Biochemist: The target is a bacterial thioredoxin domain-containing protein: MQTQSTTHHAVASREEWLEARKALLAQEKAYTRERDRLTAERLALPWVRIDKDYMFDTPAGRRSLADLFDGRSQLIIYHFMLPPEWEAGCPGCSFLADHLGGTLAHLNHHDVTVTAVSRAPLDRIEAYRRRMGWHFPWASSHDSDFNRDFGVTFTAEDVTAGTAIYNYEPTSATGEMPGLSAFHKDEAGQIFHTYSTYGRGLEEVLGTYMILDRAPFGRNEESTMDWLRRHDEYEDAAPASCCGSASSQAAA

The starting design is an 86-residue minibinder: HRHDDDDDDDDEERRIRREIRRILKDILGILLRPAKKIQGSDDDTVQKFQFQFWWNFGDNDDDFDFEEALKMIKKILKSIIEKLRQ

How does it sit?

Structural biologist: Its second helix lies across the target's Cys90 to Cys93 segment, Pro178 and Met225, with the first and third helices making polar contacts alongside. All structures and outcomes here are computed, not measured. Edited residues are always the binder's, and the partners they touch are the target's.

Biochemist: The first trial changes Asp26 to Glu and Asp59 to Asn. Asp26 hydrogen-bonds to Ser172, while Asp59 grazes Asn167. How does that look for binding?

Structural biologist: Unremarkable, with predicted binding about unchanged. Glu26 loses the hydrogen bond and Asn59 makes only glancing contacts. The start remains the reference, our best design so far.

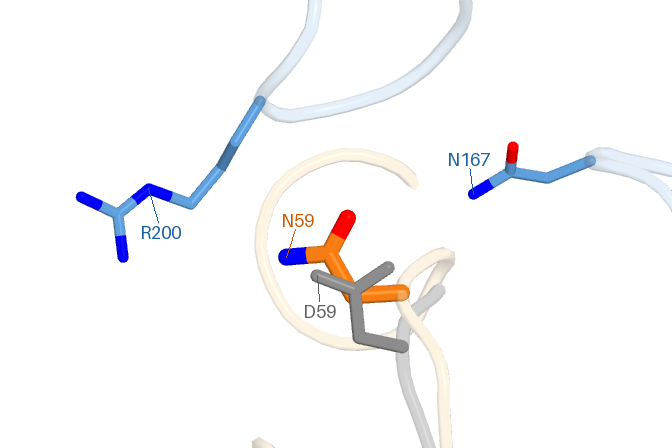
Asp59 to Asn near Asn167 and Arg200, with the old side chain gray, the new one orange and target residues blue. Throughout, dashed lines are the polar contacts of just the one model drawn; the text follows the consensus of the predictions, so the two can differ.

Biochemist: Asn56 rests against Thr224. In what direction, if any, would Asn56 to His move binding?

Structural biologist: The prediction stays put. Histidine keeps the packing and adds a hydrogen bond to Thr224, perhaps worth little because water competes for such bonds.

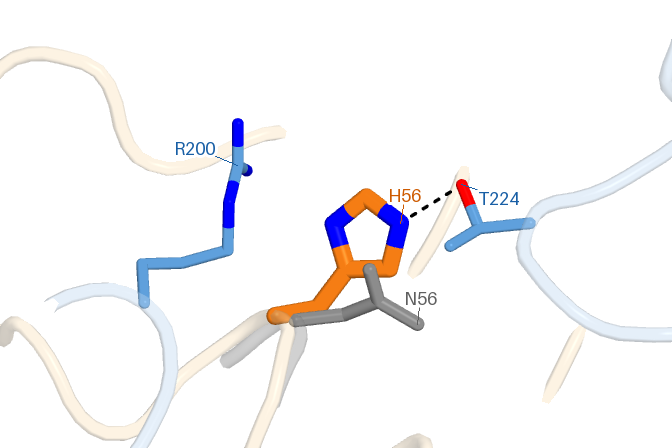
Asn56 to His near Arg200 and Thr224.

Biochemist: Loop residue Ser41 brushes Glu85 and Trp86. True or false: Ser41 to Thr weakens binding.

Structural biologist: False; predicted binding barely shifts. Threonine also just skims that loop, so its extra methyl probably finds little to grip.

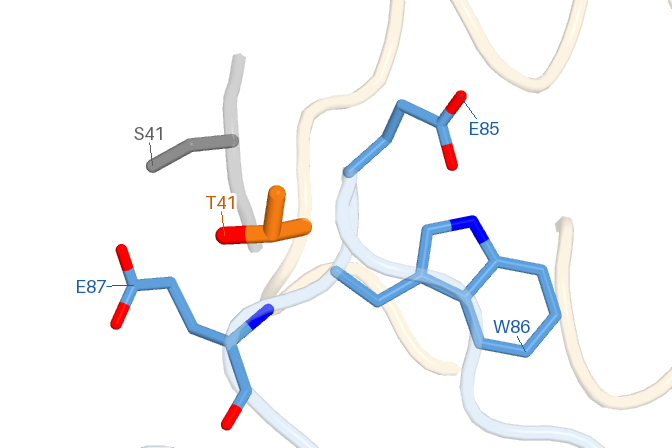
Ser41 to Thr near Glu85, Trp86 and Glu87, with the old binder laid onto the new pose.

Biochemist: Lys36, in the first helix, has no steady partner. Up, down or flat after Lys36 to Leu?

Structural biologist: Flat, in the prediction. Leucine finds no partner either, so it presumably buries nothing against the target.

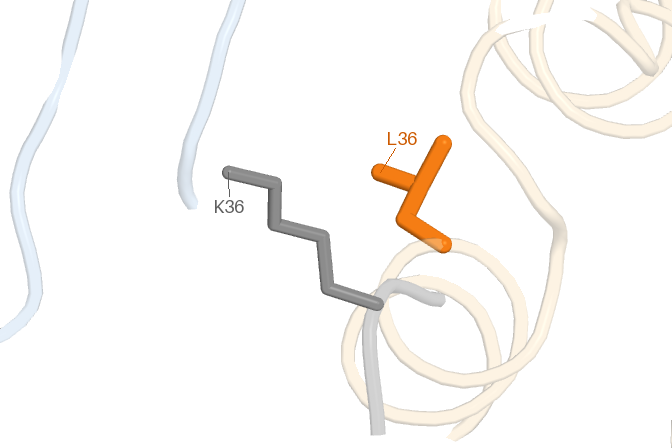
Lys36 to Leu, with the old binder laid onto the new pose and no target residue close enough to draw.

Biochemist: Phe51 nestles among Met81, Cys90, Gly92, Cys93, Pro178 and Met225. Does Phe51 to Arg undermine what the reference does well?

Structural biologist: Yes, predicted binding falls sharply, and no reliable pose emerges. This largely nonpolar pocket likely cannot compensate for burying a charge.

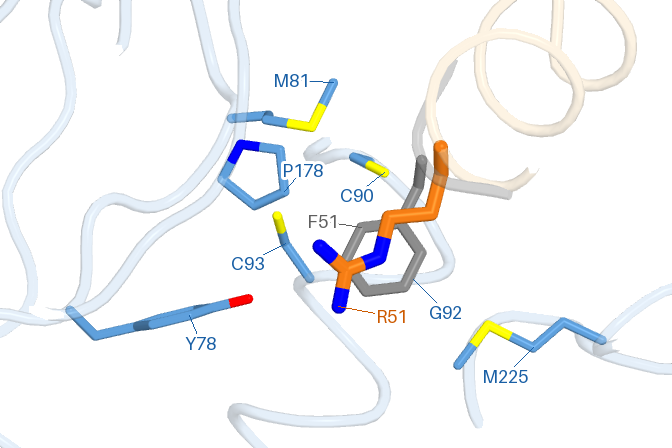
Phe51 to Arg among Met81, Cys90, Cys93, Pro178 and Met225.

Biochemist: Asp44 forms a salt bridge with Arg230 near the like-charged Glu233, and Asn60 grazes Glu169. How do Asp44 to Glu and Asn60 to Ser look?

Structural biologist: Promising: predicted binding improves, and this becomes the reference. Glu44 keeps the salt bridge and reaches Pro91, as do the binder's Gln47 and Lys48, while Ser60 stays marginal. The longer acid may seat the helix better, though neither edit is tried alone.

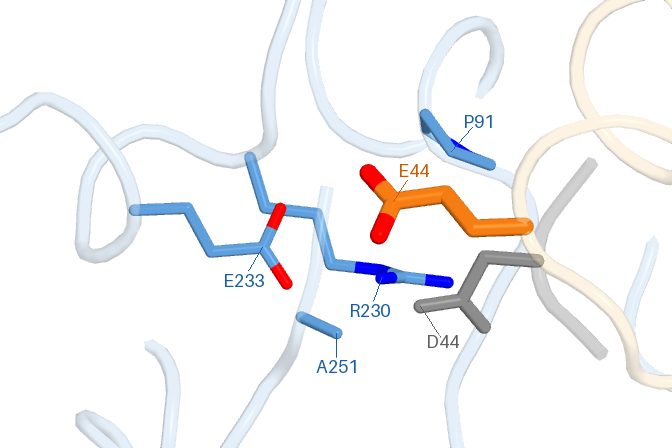
Asp44 to Glu near Pro91, Arg230 and Glu233.

Biochemist: Gln47 now lies against Trp86 and Pro91, hydrogen-bonding to Arg230 and the Ala88 backbone. Which way would Gln47 to Gly move binding?

Structural biologist: Downward, by the prediction. Glycine only brushes Trp86 and Cys90. Losing both packing and hydrogen bonds is the likely cost, and glycine may also loosen the helix.

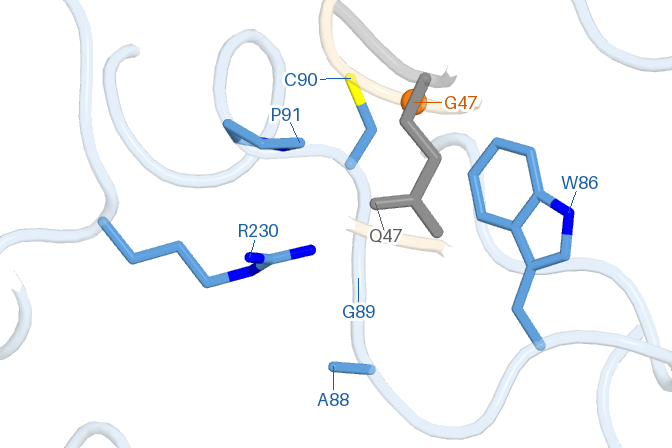
Gln47 to Gly near Trp86, Ala88, Pro91 and Arg230.

Biochemist: Next come Ser41 to Val, Gln47 to Leu and Trp55 to Tyr. Ser41's backbone bonds to Trp86, Gln47 has those same partners, and Trp55 covers Arg200, Glu203, Leu206 and Met225. True or false: binding weakens.

Structural biologist: True, it is predicted to be much weaker, with no dependable pose. Leucine cannot make glutamine's side-chain hydrogen bonds, but any of the three edits could contribute.

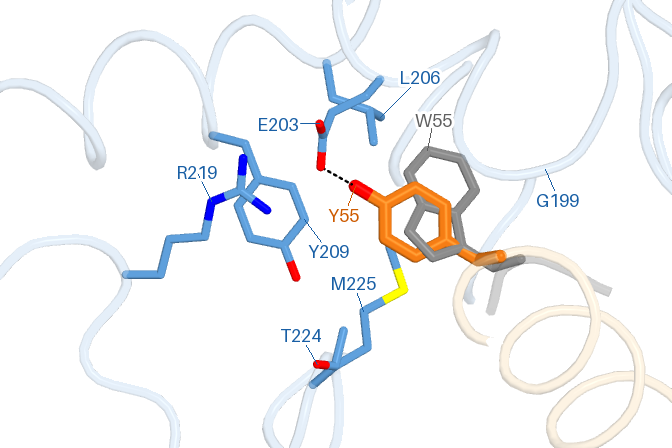
Trp55 to Tyr near Glu203, Leu206, Tyr209 and Met225.

Biochemist: Lys25 just reaches Glu169, and Phe51 fills its pocket. Up, down or flat after Lys25 to Arg and Phe51 to Leu?

Structural biologist: Down, as modelled. Arg25 gains a salt bridge to Glu169, but Leu51 holds only Gly92 and Met225. An underfilled pocket plausibly outweighs the new charge pair.

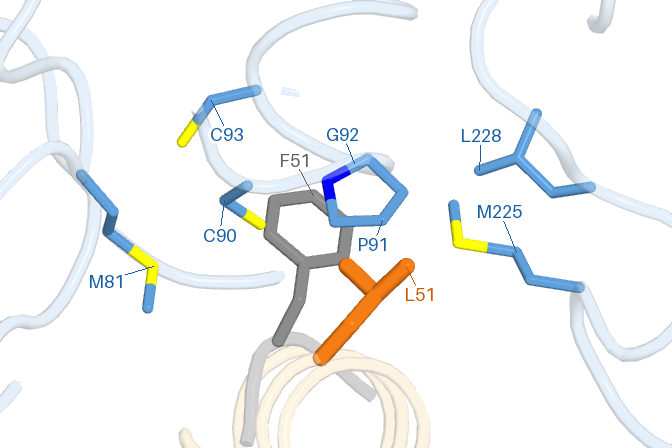
Phe51 to Leu near Cys90, Gly92, Cys93 and Met225.

Biochemist: Now Trp54 to Ala, Trp55 to Tyr and Lys75 to Arg. Trp54's partners include Tyr166, Ala173, Met177 and Pro178, Trp55 lies along Arg200 and Glu203, and Lys75 grazes Asp226. Does this undermine the reference?

Structural biologist: No, it builds on it with a large predicted gain and becomes the reference. Ala54 still touches Tyr166, Met177 and Pro178. Tyr55 hydrogen-bonds to Glu203 and pairs backbones with Arg200, while Arg75 bonds to Ser223. Less bulk may let the helix settle, with tyrosine's hydroxyl suiting a partly polar site, but no edit earns sole credit. Tyr55 evidently need not spoil binding, despite its earlier showing.

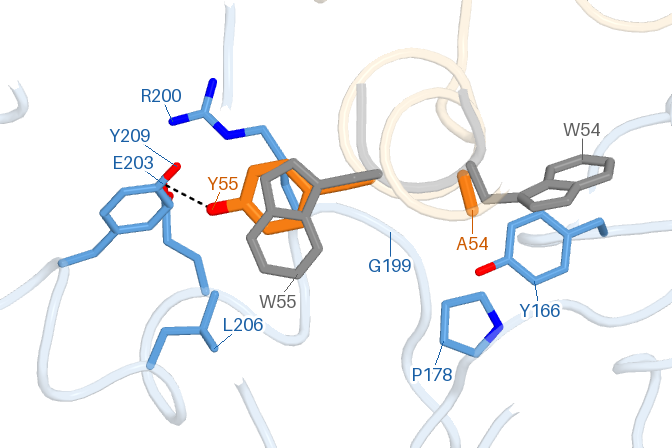
Trp54 to Ala and Trp55 to Tyr near Tyr166, Pro178, Arg200 and Glu203.

Biochemist: Gln50 contacts Met81 and Met177 and bonds to the backbone of Thr174 and Glu176. Gln52 bonds to Thr224's backbone, and Ala54 sits as described. How do Gln50 to Thr, Gln52 to Asp and Ala54 to Met look?

Structural biologist: Poor; predicted binding deteriorates badly. Thr50 keeps only Met81, Asp52 just leans on Met225, and Met54 finds no new partners. The shorter side chains at 50 and 52 probably cannot reach the target's backbone, though methionine's bulk may matter too.

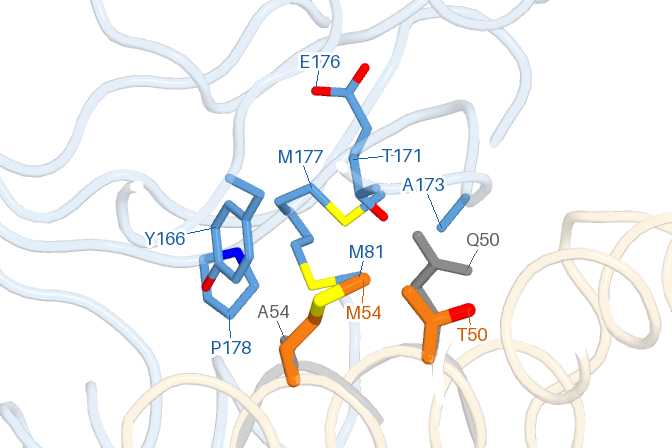
Ala54 to Met and Gln50 to Thr near Met81, Tyr166, Glu176 and Met177.

Biochemist: Gly29 skims Ser172 and Ala173. In what direction would Gly29 to Asn move binding?

Structural biologist: Downward, in the prediction. Asn29 touches both and bonds to Ser172, but the binder's Arg33 loses its bond there and its Phe53 leaves Ala173. A side chain here may crowd out the neighbours.

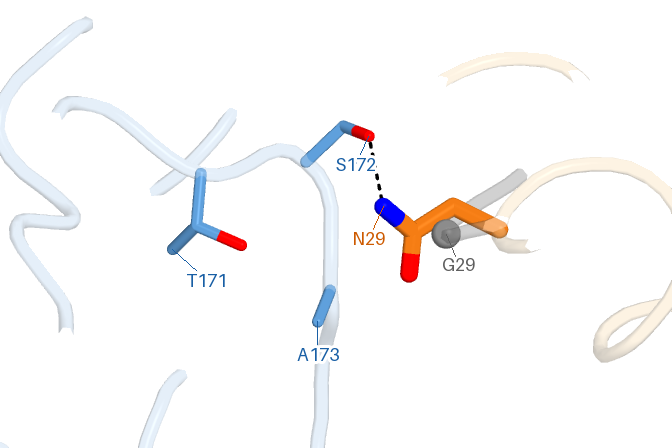
Gly29 to Asn near Thr171, Ser172 and Ala173.

Biochemist: In this reference, Asp59 hydrogen-bonds to Asn167. True or false: Asp59 to Gly weakens binding.

Structural biologist: False, predicted binding strengthens, giving a new reference. Gly59 hardly meets Asn167 and Glu169, so the contacts don't explain it. Glycine may allow an easier turn in the binder's loop.

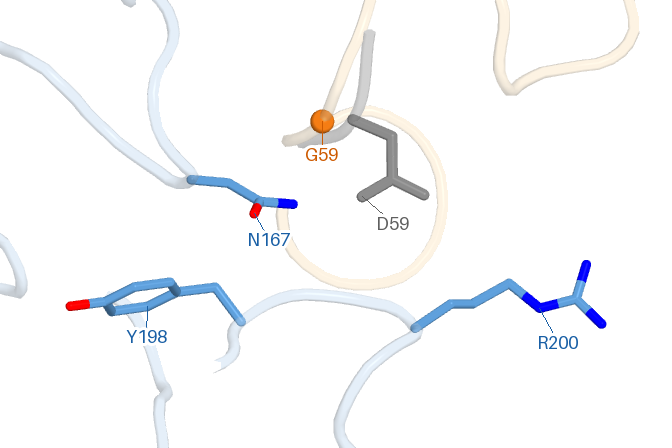
Asp59 to Gly near Asn167, Tyr198 and Arg200.

Biochemist: Arg33 bonds to Ser172's backbone, Asp42 rests on Trp86, and Gln47 retains its partners, plus Cys90. Up, down or flat after Arg33 to Trp, Asp42 to Glu and Gln47 to Tyr?

Structural biologist: Steeply down, as computed. Trp33 keeps the bond and adds Val159 and Thr174, but Glu42 loosens and Tyr47 contacts only Trp86. With glycine's result, that suggests glutamine's hydrogen bonds matter, although the other edits cloud this trial.

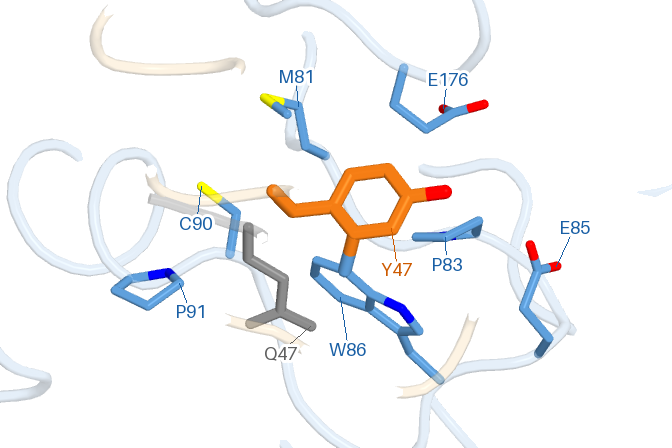
Gln47 to Tyr near Trp86, Cys90 and Pro91.

Biochemist: Gln50 still bonds to Thr174 and Glu176, Phe53 lies on Ala173 and Met177, and Gly59 grazes Asn167. Do Gln50 to Leu, Phe53 to Asn and Gly59 to Ala undermine the reference?

Structural biologist: Yes, severely, by the prediction. Leu50 touches Trp86 instead, Asn53 has no steady partner, and Ala59 stays marginal. Losing both polar and nonpolar holds on the loop around Met177 is a likely cause.

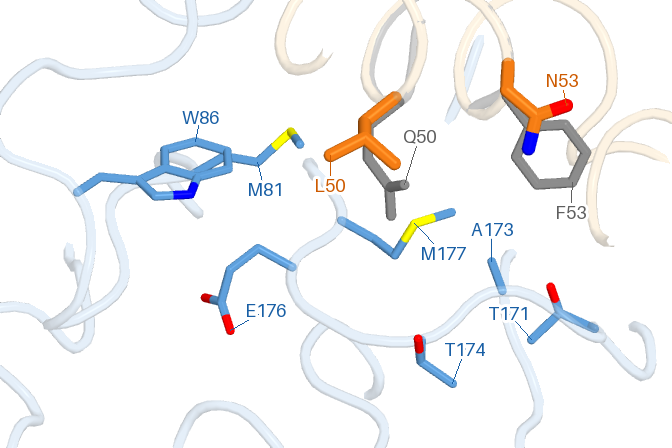
Gln50 to Leu and Phe53 to Asn near Trp86, Ala173, Glu176 and Met177.

Biochemist: Leu32 brushes Ala173, Phe51 occupies its pocket, and Lys71 bonds to Glu222's backbone. How do Leu32 to Met, Phe51 to Leu and Lys71 to Tyr look?

Structural biologist: Very poor; predicted binding drops far. Met32 loses contact, Tyr71 trades the bond for packing on Ser223, and Leu51 misses Cys93 and Pro178. Leu51 is never isolated, but both its appearances suggest the pocket prefers a ring.

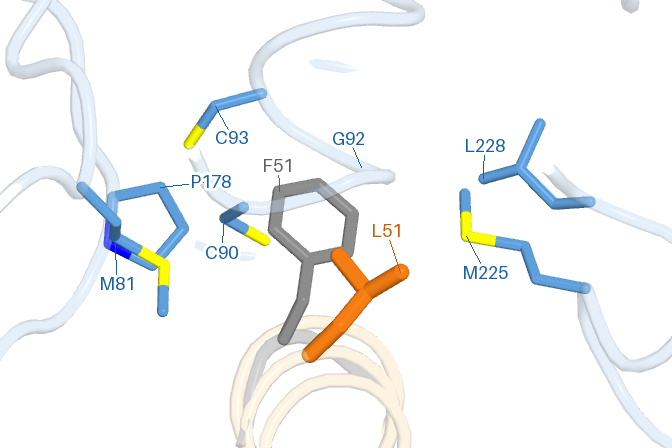
Phe51 to Leu near Cys90, Cys93, Pro178 and Met225.

Biochemist: Lys25, Ile30 and Leu32 lightly touch the stretch from Glu169 to Ala173. Which way would Lys25 to Phe, Ile30 to Leu and Leu32 to Ala move binding?

Structural biologist: Far downward, as modelled. Phe25 skims Pro170 and Thr171, Leu30 meets Ser172, and Ala32 has no steady partner. Those small changes explain little. The binder's Gln47 also loses Ala88 and Cys90, so its helices may have shifted.

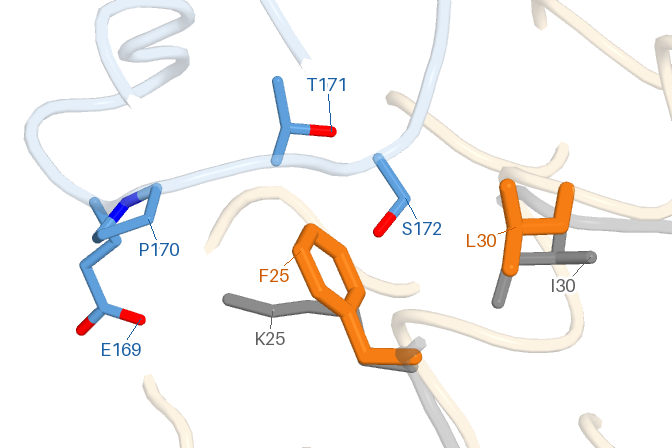
Lys25 to Phe and Ile30 to Leu near Glu169, Pro170, Thr171 and Ser172.

Biochemist: Which design is best overall?

Structural biologist: The one carrying Asp44 to Glu, Trp54 to Ala, Trp55 to Tyr, Asp59 to Gly, Asn60 to Ser and Lys75 to Arg. It has a confidently modelled interface and far better predicted binding than the start: HRHDDDDDDDDEERRIRREIRRILKDILGILLRPAKKIQGSDDETVQKFQFQFAYNFGGSDDDFDFEEALKMIKRILKSIIEKLRQ

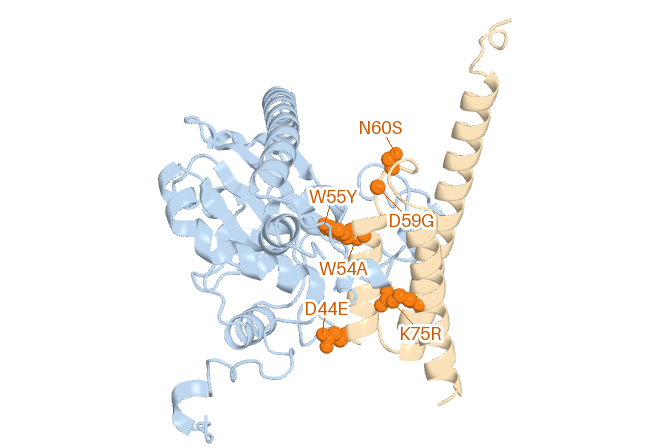
The whole final complex, with the target pale blue, the binder pale orange and side chains that differ from the start as orange spheres.

Biochemist: So what does this target want from a binder?

Structural biologist: The predictions favor an interface carried by the second helix. They keep phenylalanine at 51 for the pocket by Cys90 and Cys93, and glutamine at 47 to bridge Ala88 and Arg230. Less certainly, since these changed only in groups, they favor glutamate at 44 facing Arg230, glutamines at 50 and 52 reaching the target's backbone, phenylalanine at 53 on Met177, and a small residue at 54 beside a tyrosine at 55 that bonds to Glu203. Glycine suits 29 and 59.

They argue against burying a charge at 51, shrinking that ring, stripping the glutamines of their hydrogen bonds, or crowding the Ser172 loop. An added contact at the edge seems to offer little, especially when it costs those already in place.